Substitutions in a minibinder against a Calothrix GmrSD domain protein

The target is the GmrSD restriction endonucleases N-terminal domain-containing protein from Calothrix.

Target sequence, possibly a single domain of the protein: MNIEQQIDTLQSEIDRKRKEISSDSYSMSIGEWISLYEQGELEIYPGFQKGLRWSESQKVKFIESILLGIPISNIFVYQGNSGVWEVVDGLQRLSTIYQFVGILKAEDGSLIPPLTLQKTEYLPTLEGKVWKDINHPEGSNIGFTPEQRLLVKKAKINVNIVSAESNPQFKYDLFLRLNMVGYNPIFQE

Starting binder sequence: EPPNLTPEQIEEIREAFRAAMASANPQENMQAVVKRFFAEYGETATKADPDILFRLLMEVHAEQ

Predicted structure:
């Protein structure tokens, strides 16, 4: 094989792999993230909560960020053959949202107790707040108002969707690339 | 018909991921474990429980 007949072996490899990998990215409301989970169209592995749990303070700061409009990092999902999304990166963010709104399920199917918030420096009245006071859905000393719940639901978190049907190991490579504190000293601290 | 992995096989995979995570090159060695167990248990075992290997990877990663 001469160089001109094999114009660029690297280019051929790139082109072949790009055909195997499909990706997309767009903005999604938290309302949409909630709907996907409720309908079984997005899956969170329940065992993750044991190992990747944020502290209560970290969960509260994340909800605070949503309320204040502070940007939230993109969530990465793998799309399987059925079209169902599997979370590859962003598990703590999504599980915190689902726990706060009271829909997060444990591995045995039971409901994880909803998150009760704590005060923050910016929002001291968050102390003791929950998503919804069932006895006072209009809002109370402990429950969000409908307007506050809508503020959360309208907030956006971008998604990156990746699939690679012909390469079933790619989901693992993706997870490791996104979640490993690895061999890249440039990004330390 | 592909069977589920046995508890002994699951523990073997878990320990392999733990050893890789403790190694000098954890990302490379975790990938090598994935490739090894796909070759050994492959399409057959992962079709029966397509989440099992991924769950083990994530459990071990979360232990860090």
């Amino acid at each position: 094989m001469n160089i001109e007949q094999q114009i660029d072996t690297l280019q051929s490899e790139i082109d072949r792999k790009r055909k195997e990998i499909s990706s997309d990215s767009y903005s999604m409301s938290i309302g949409e993230w909630i709907s996907l989970y409720e309908q079984g169209e997005l899956e969170i592995y329940p065992g993750f909560q044991k190992g990747l749990r944020w502290s209560e303070s970290q969960k509260v700061k994340f909800i605070e960020s949503i309320l204040l409009g502070i940007p939230i990092s993109n969530i990465f999902v793998y799309q399987g053959n059925s079209g169902v999304w599997e979370v590859v990166d962003g598990l703590q963010r999504l599980s915190t949202i689902y726990q706060f709104v009271g829909i997060l399920k444990a591995e045995d199917g039971s409901l994880i107790p909803p998150l009760t918030l704590q005060k923050t420096e910016y929002l001291p009245t968050l102390e003791g707040k929950v998503w919804k006071d069932i006895n006072h859905p209009e809002g109370s000393n402990i429950g969000f108002t409908p307007e506050q719940r809508l503020l959360v639901k309208k907030a956006k978190i971008n998604v990156n969707i990746v699939s690679a049907e012909s390469n079933p190991q790619f989901k693992y490579d993706l997870f490791l690339r996104l979640n490993m504190v690895g061999y890249n000293p440039i990004f330390q601290e | 018909e592909p069977p589920n992995l046995t508890p002994e096989q699951i523990e073997e995979i878990r320990e392999a991921f733990r050893a890789a995570m403790a190694s000098a090159n954890p990302q490379e060695n975790m990938q090598a474990v994935v490739k090894r167990f796909f070759a050994e248990y492959g399409e057959t075992a992962t079709k029966a429980d397509p989440d099992i290997l991924f769950r083990l990877l994530m459990e071990v990663h979360a232990e860090q």

All structures and binding effects described here are predicted by computation, and none has been measured.

The first mutant carries V34Y in the binder's second helix and F54D in its third, and computed binding falls sharply. Originally, V34 rests against target Y172, and F54 lies among target K171, Y172 and F175. The mutant cannot be placed reliably on the target, but a charge among aromatic rings and crowding at position 34 are both plausible causes.

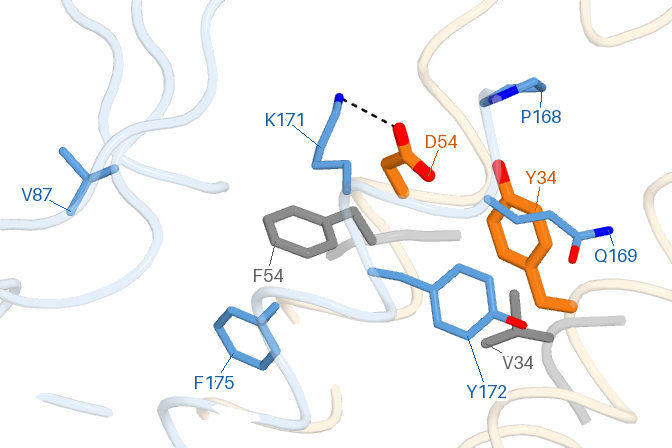
F54D and V34Y near target K171, Y172 and F175, with old side chains in gray, new ones in orange and target residues in blue. Each close-up shows one of several predicted models, with close polar atoms joined by dashes; the text follows the consensus of the predictions, so the two can differ.

F54W and L57M, both in the third helix, make the starting design more likely to bind, by the model. W54 keeps the phenylalanine's contacts and also reaches target Y45, while M57 meets target Y172, F175 and L176 as the leucine does. The larger ring may fill the site better, although neither substitution is tested alone. This becomes the best design so far.

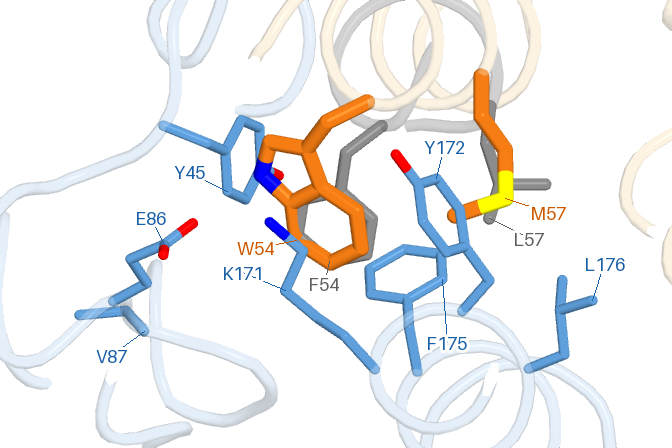
F54W and L57M beside target Y45, K171, Y172, F175 and L176.

With M30S and W54R, computed binding drops steeply. The substitutions remove a second-helix methionine that touches target L176 and the tryptophan that spans target Y45, Y172 and F175. No dependable complex is predicted, so lost hydrophobic packing is only an inferred explanation.

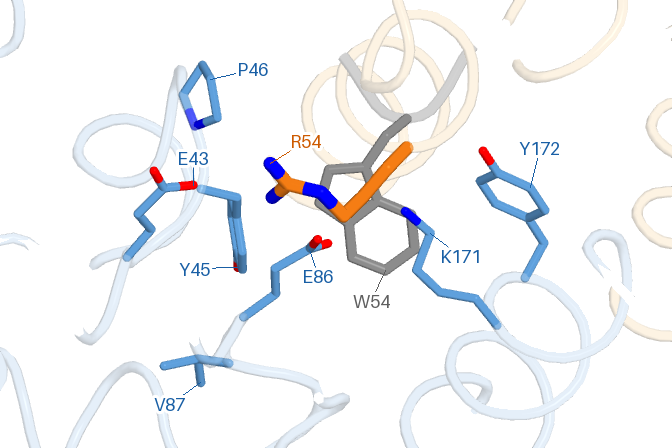
W54R with target Y45, E86, K171 and Y172.

The mutant combining F38E and P50V is far less likely to bind, by the model. F38, in the second helix, covers target P168, Q169 and Y172, whereas P50, in the third, has no consistent partner. The mutant's position is uncertain, but a glutamate would probably replace the ring's broad nonpolar face poorly.

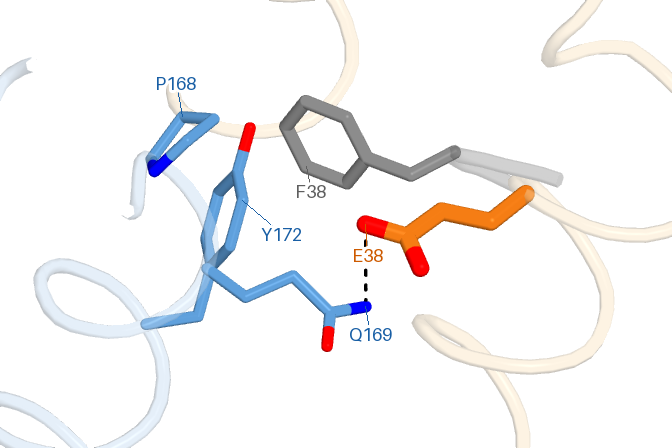
F38E beside target P168, Q169 and Y172.

Q27H and V34M, both in the second helix, greatly lower computed binding. Beforehand, Q27 lies against target L176 and V34 against target Y172; afterwards, no reliable arrangement emerges. As with tyrosine, methionine may be too large for position 34, though the histidine could also be responsible.

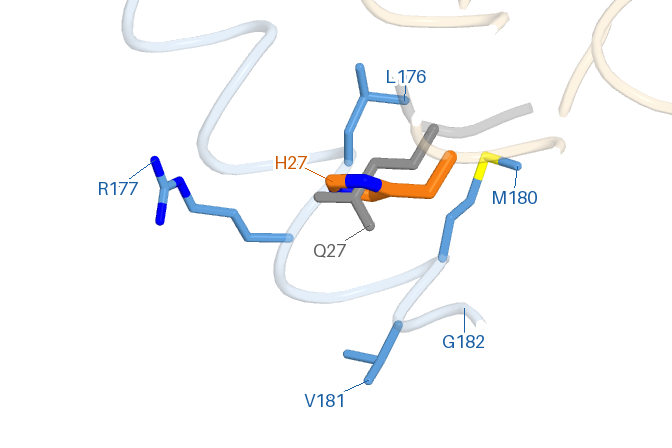
Q27H near target L176, R177 and M180.

Q31S and Q64K leave computed binding about the same, and neither is kept. In the second helix, Q31 forms a hydrogen bond with target D173 and leans on target L176, while serine only grazes L176. The binder's terminal residue brushes target R53 in either form. The hydrogen bond to D173 therefore appears dispensable.

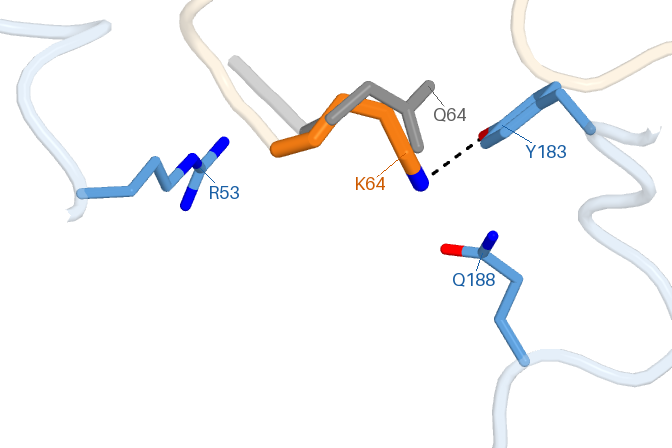
Q64K near target R53, Y183 and Q188.

When F38P is paired with L53M, computed binding goes down. Proline gives up the ring's contacts with target P168, Q169 and Y172 and may distort the helix. In the third helix, M53 still meets target Y172. Binder W54 gains target V88, but binder M57 loses target L176, and binder A62 loses its backbone hydrogen bond with target R53.

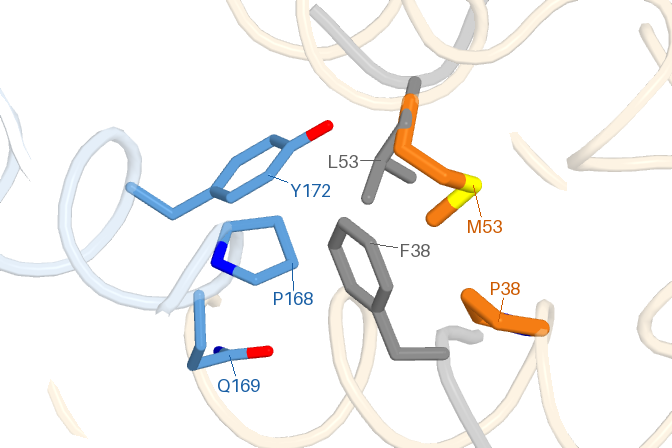
F38P and L53M with target P168, Q169 and Y172.

P50H and M58Q, both in the third helix, raise computed binding and are carried forward. Unlike the proline, H50 makes a backbone hydrogen bond with target Y172. Q58 keeps the methionine's contact with target F175 but here loses target Y45. Elsewhere, binder W54 gains a hydrogen bond to target E86 and contact with target V88, while binder Q31 trades its hydrogen bond to target D173 for simple packing. The helix may be better seated, through either substitution or both.

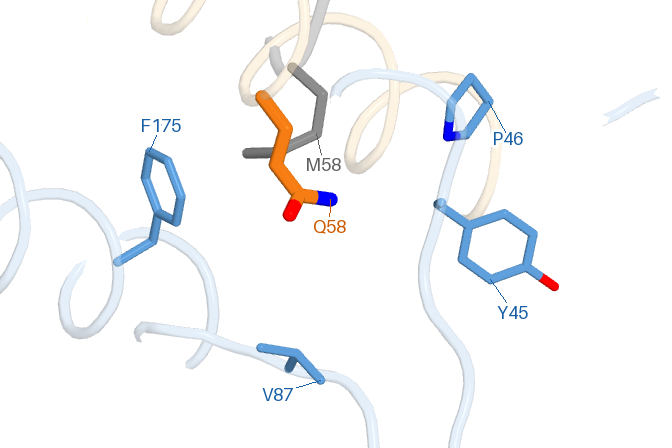
M58Q beside target Y45, P46, V87 and F175.

By the model, V34A with R55K is less likely to bind than the best design so far. A34 still touches target Y172, and K55, in the third helix, preserves the arginine's contact with target P46 and salt bridge to target E107. However, binder Q31 slips off target L176, and binder A62 off target G51. Smaller side chains may loosen the fit, although the direct contacts explain little.

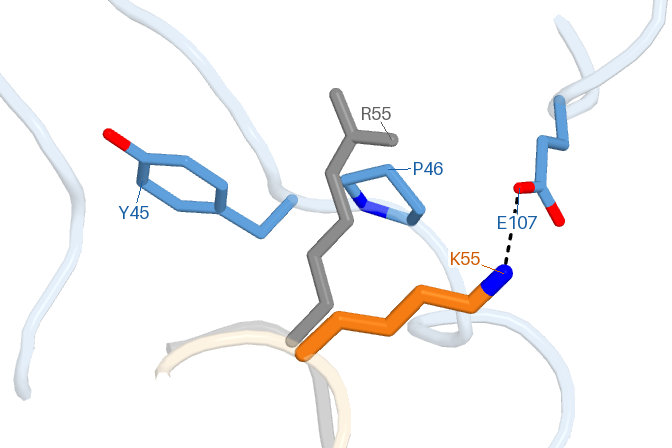
R55K with target Y45, P46 and E107.

Q31D and K35Y produce a large fall in computed binding. Where glutamine lies against target D173 and L176, aspartate loses that packing and brings a negative charge close to D173, which probably repels it. Position 35, also in the second helix, only skims target Q169 before and after. Binder P26 also parts from target M180.

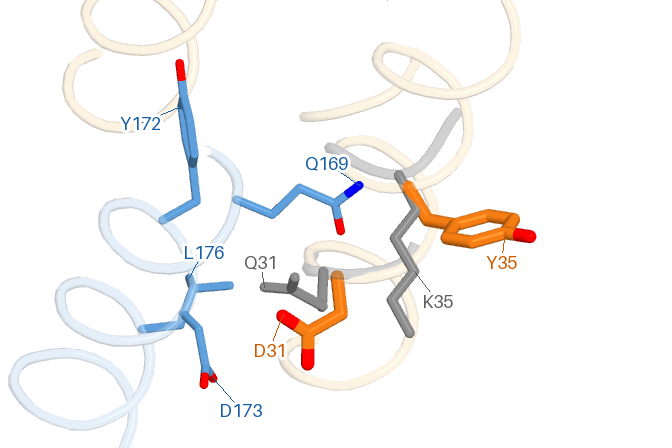
Q31D and K35Y near target Q169, Y172, D173 and L176.

With Q31E and L53D, computed binding declines. Glutamate likewise exchanges the packing of Q31 for a like charge beside target D173. D53 keeps the leucine's contact with target Y172 and adds a hydrogen bond to it, but binder W54 loses target V88. Both acidic replacements at position 31 are consistent with repulsion, though neither is isolated.

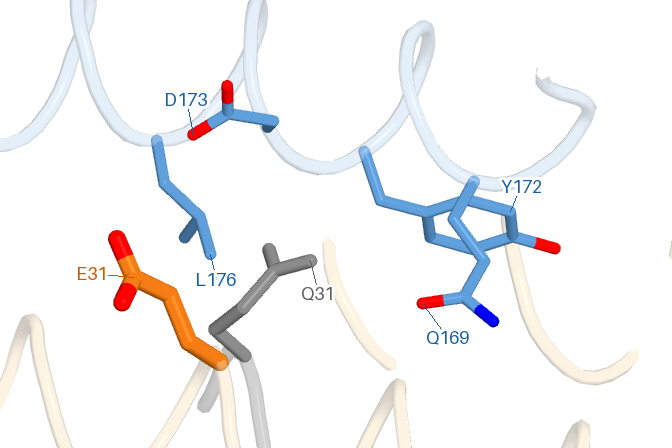
Q31E beside target Q169, Y172, D173 and L176.

L53Y and M57V make the design much less likely to bind, by the model. Y53 remains on target Y172, but V57 reaches only that residue, whereas methionine also spans target F175 and L176. The backbone hydrogen bond between binder H50 and target Y172 disappears too. Valine is probably too short, and the bulkier tyrosine may add strain.

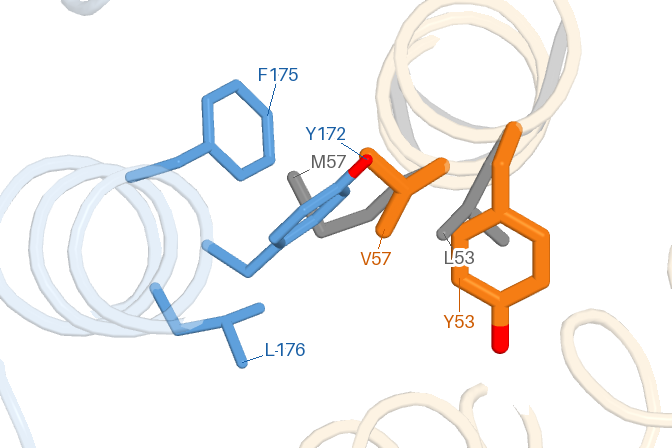
M57V and L53Y with target Y172, F175 and L176.

For Q31L together with R55Y, computed binding goes up, and the mutant becomes the best design so far. L31 retains the contacts with target D173 and L176, offering the latter a more hydrophobic partner. Y55 gives up the salt bridge to target E107 but lies against target Y45 as well as P46. Binder D51 also no longer sits near the like-charged target E86. Any of these changes could contribute.

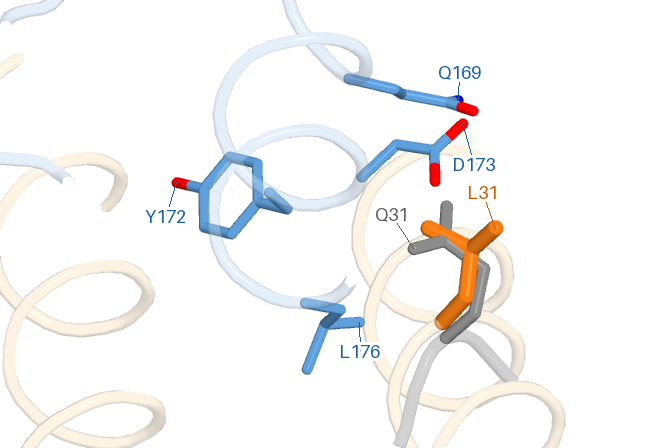
Q31L near target Q169, Y172, D173 and L176.

L31N and F38N reduce computed binding. N31 replaces the leucine's packing with hydrogen bonds to target Q169 and D173, while N38 loses target P168 and Y172 and scarcely reaches Q169. Binder V34 and K35 now meet Q169, but the new interactions apparently do not make up for the lost nonpolar surface.

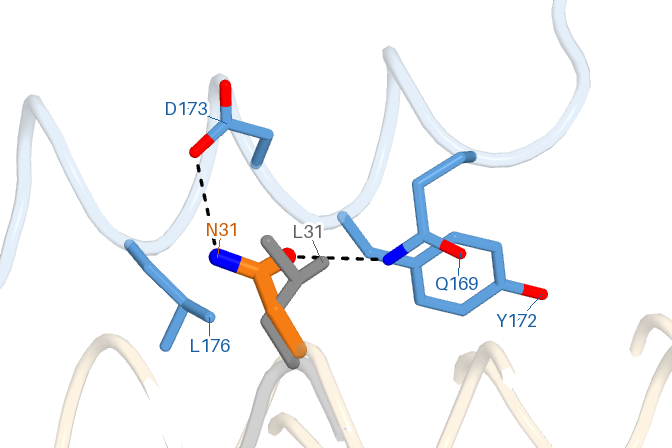
L31N with target Q169, Y172, D173 and L176.

The mutant bearing M30G and V34S is less likely to bind, by the model. Glycine retains little of the methionine's contact with target L176, and binder L31 loses that residue too. S34 still meets target Y172, while binder H61 touches target N179 without its former hydrogen bond. Thinner hydrophobic cover and a more flexible helix are plausible reasons.

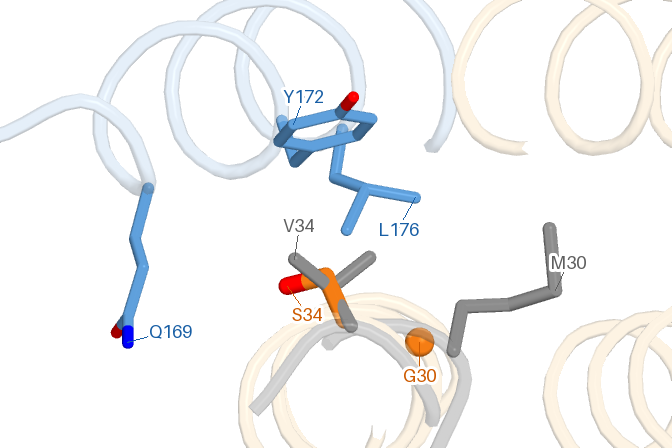
V34S and M30G beside target Q169, Y172 and L176.

After L31F and Q58I, computed binding is essentially unchanged, and the pair is not adopted. F31 adds target Q169 and Y172 to the leucine's partners. I58 touches target Y45 and F175, as Q58 does in the best design so far. The wider contact brings no evident predicted gain in this pairing.

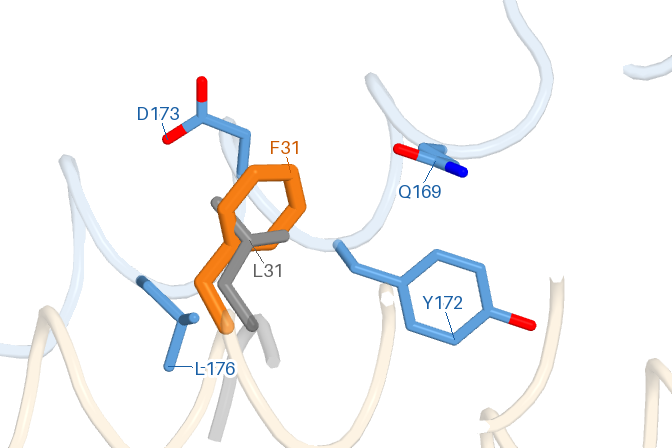
L31F near target Q169, Y172, D173 and L176.

The best design overall carries Q31L, P50H, F54W, R55Y, L57M and M58Q, and by the model it is far more likely to bind than the starting design.

Final binder sequence: EPPNLTPEQIEEIREAFRAAMASANPQENMLAVVKRFFAEYGETATKADHDILWYLMQEVHAEQ

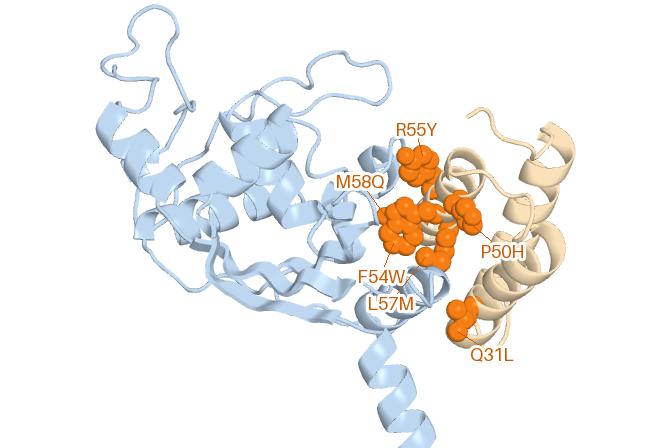
The whole final complex, with the target in pale blue, the binder in pale orange and side chains that differ from the start as orange spheres.

The predictions favor a binder that covers target Y172, F175 and L176 with hydrophobic side chains from two helices and extends aromatic packing to target Y45. Because substitutions come in pairs, individual preferences remain inferences. On the binder's third helix, the favored arrangement has tryptophan at 54, tyrosine at 55 and a nonpolar residue at 57, such as methionine, long enough to reach target F175 and L176. Leucine is retained at 53. Polar residues have a place around this core, including histidine at 50 and glutamine at 58, where isoleucine also seems tolerated.

On the binder's second helix, the predictions favor methionine at 30, an uncharged and preferably hydrophobic residue at 31, valine at 34 and phenylalanine at 38. Every mutant that replaces V34, with a larger or a smaller residue, has lower computed binding. The predictions also argue against a charge at 54, an acid at 31 beside target D173, loss of the ring at 38, and short side chains at 30 or 57. Added hydrogen bonds do not appear to compensate for giving up nonpolar packing on this surface.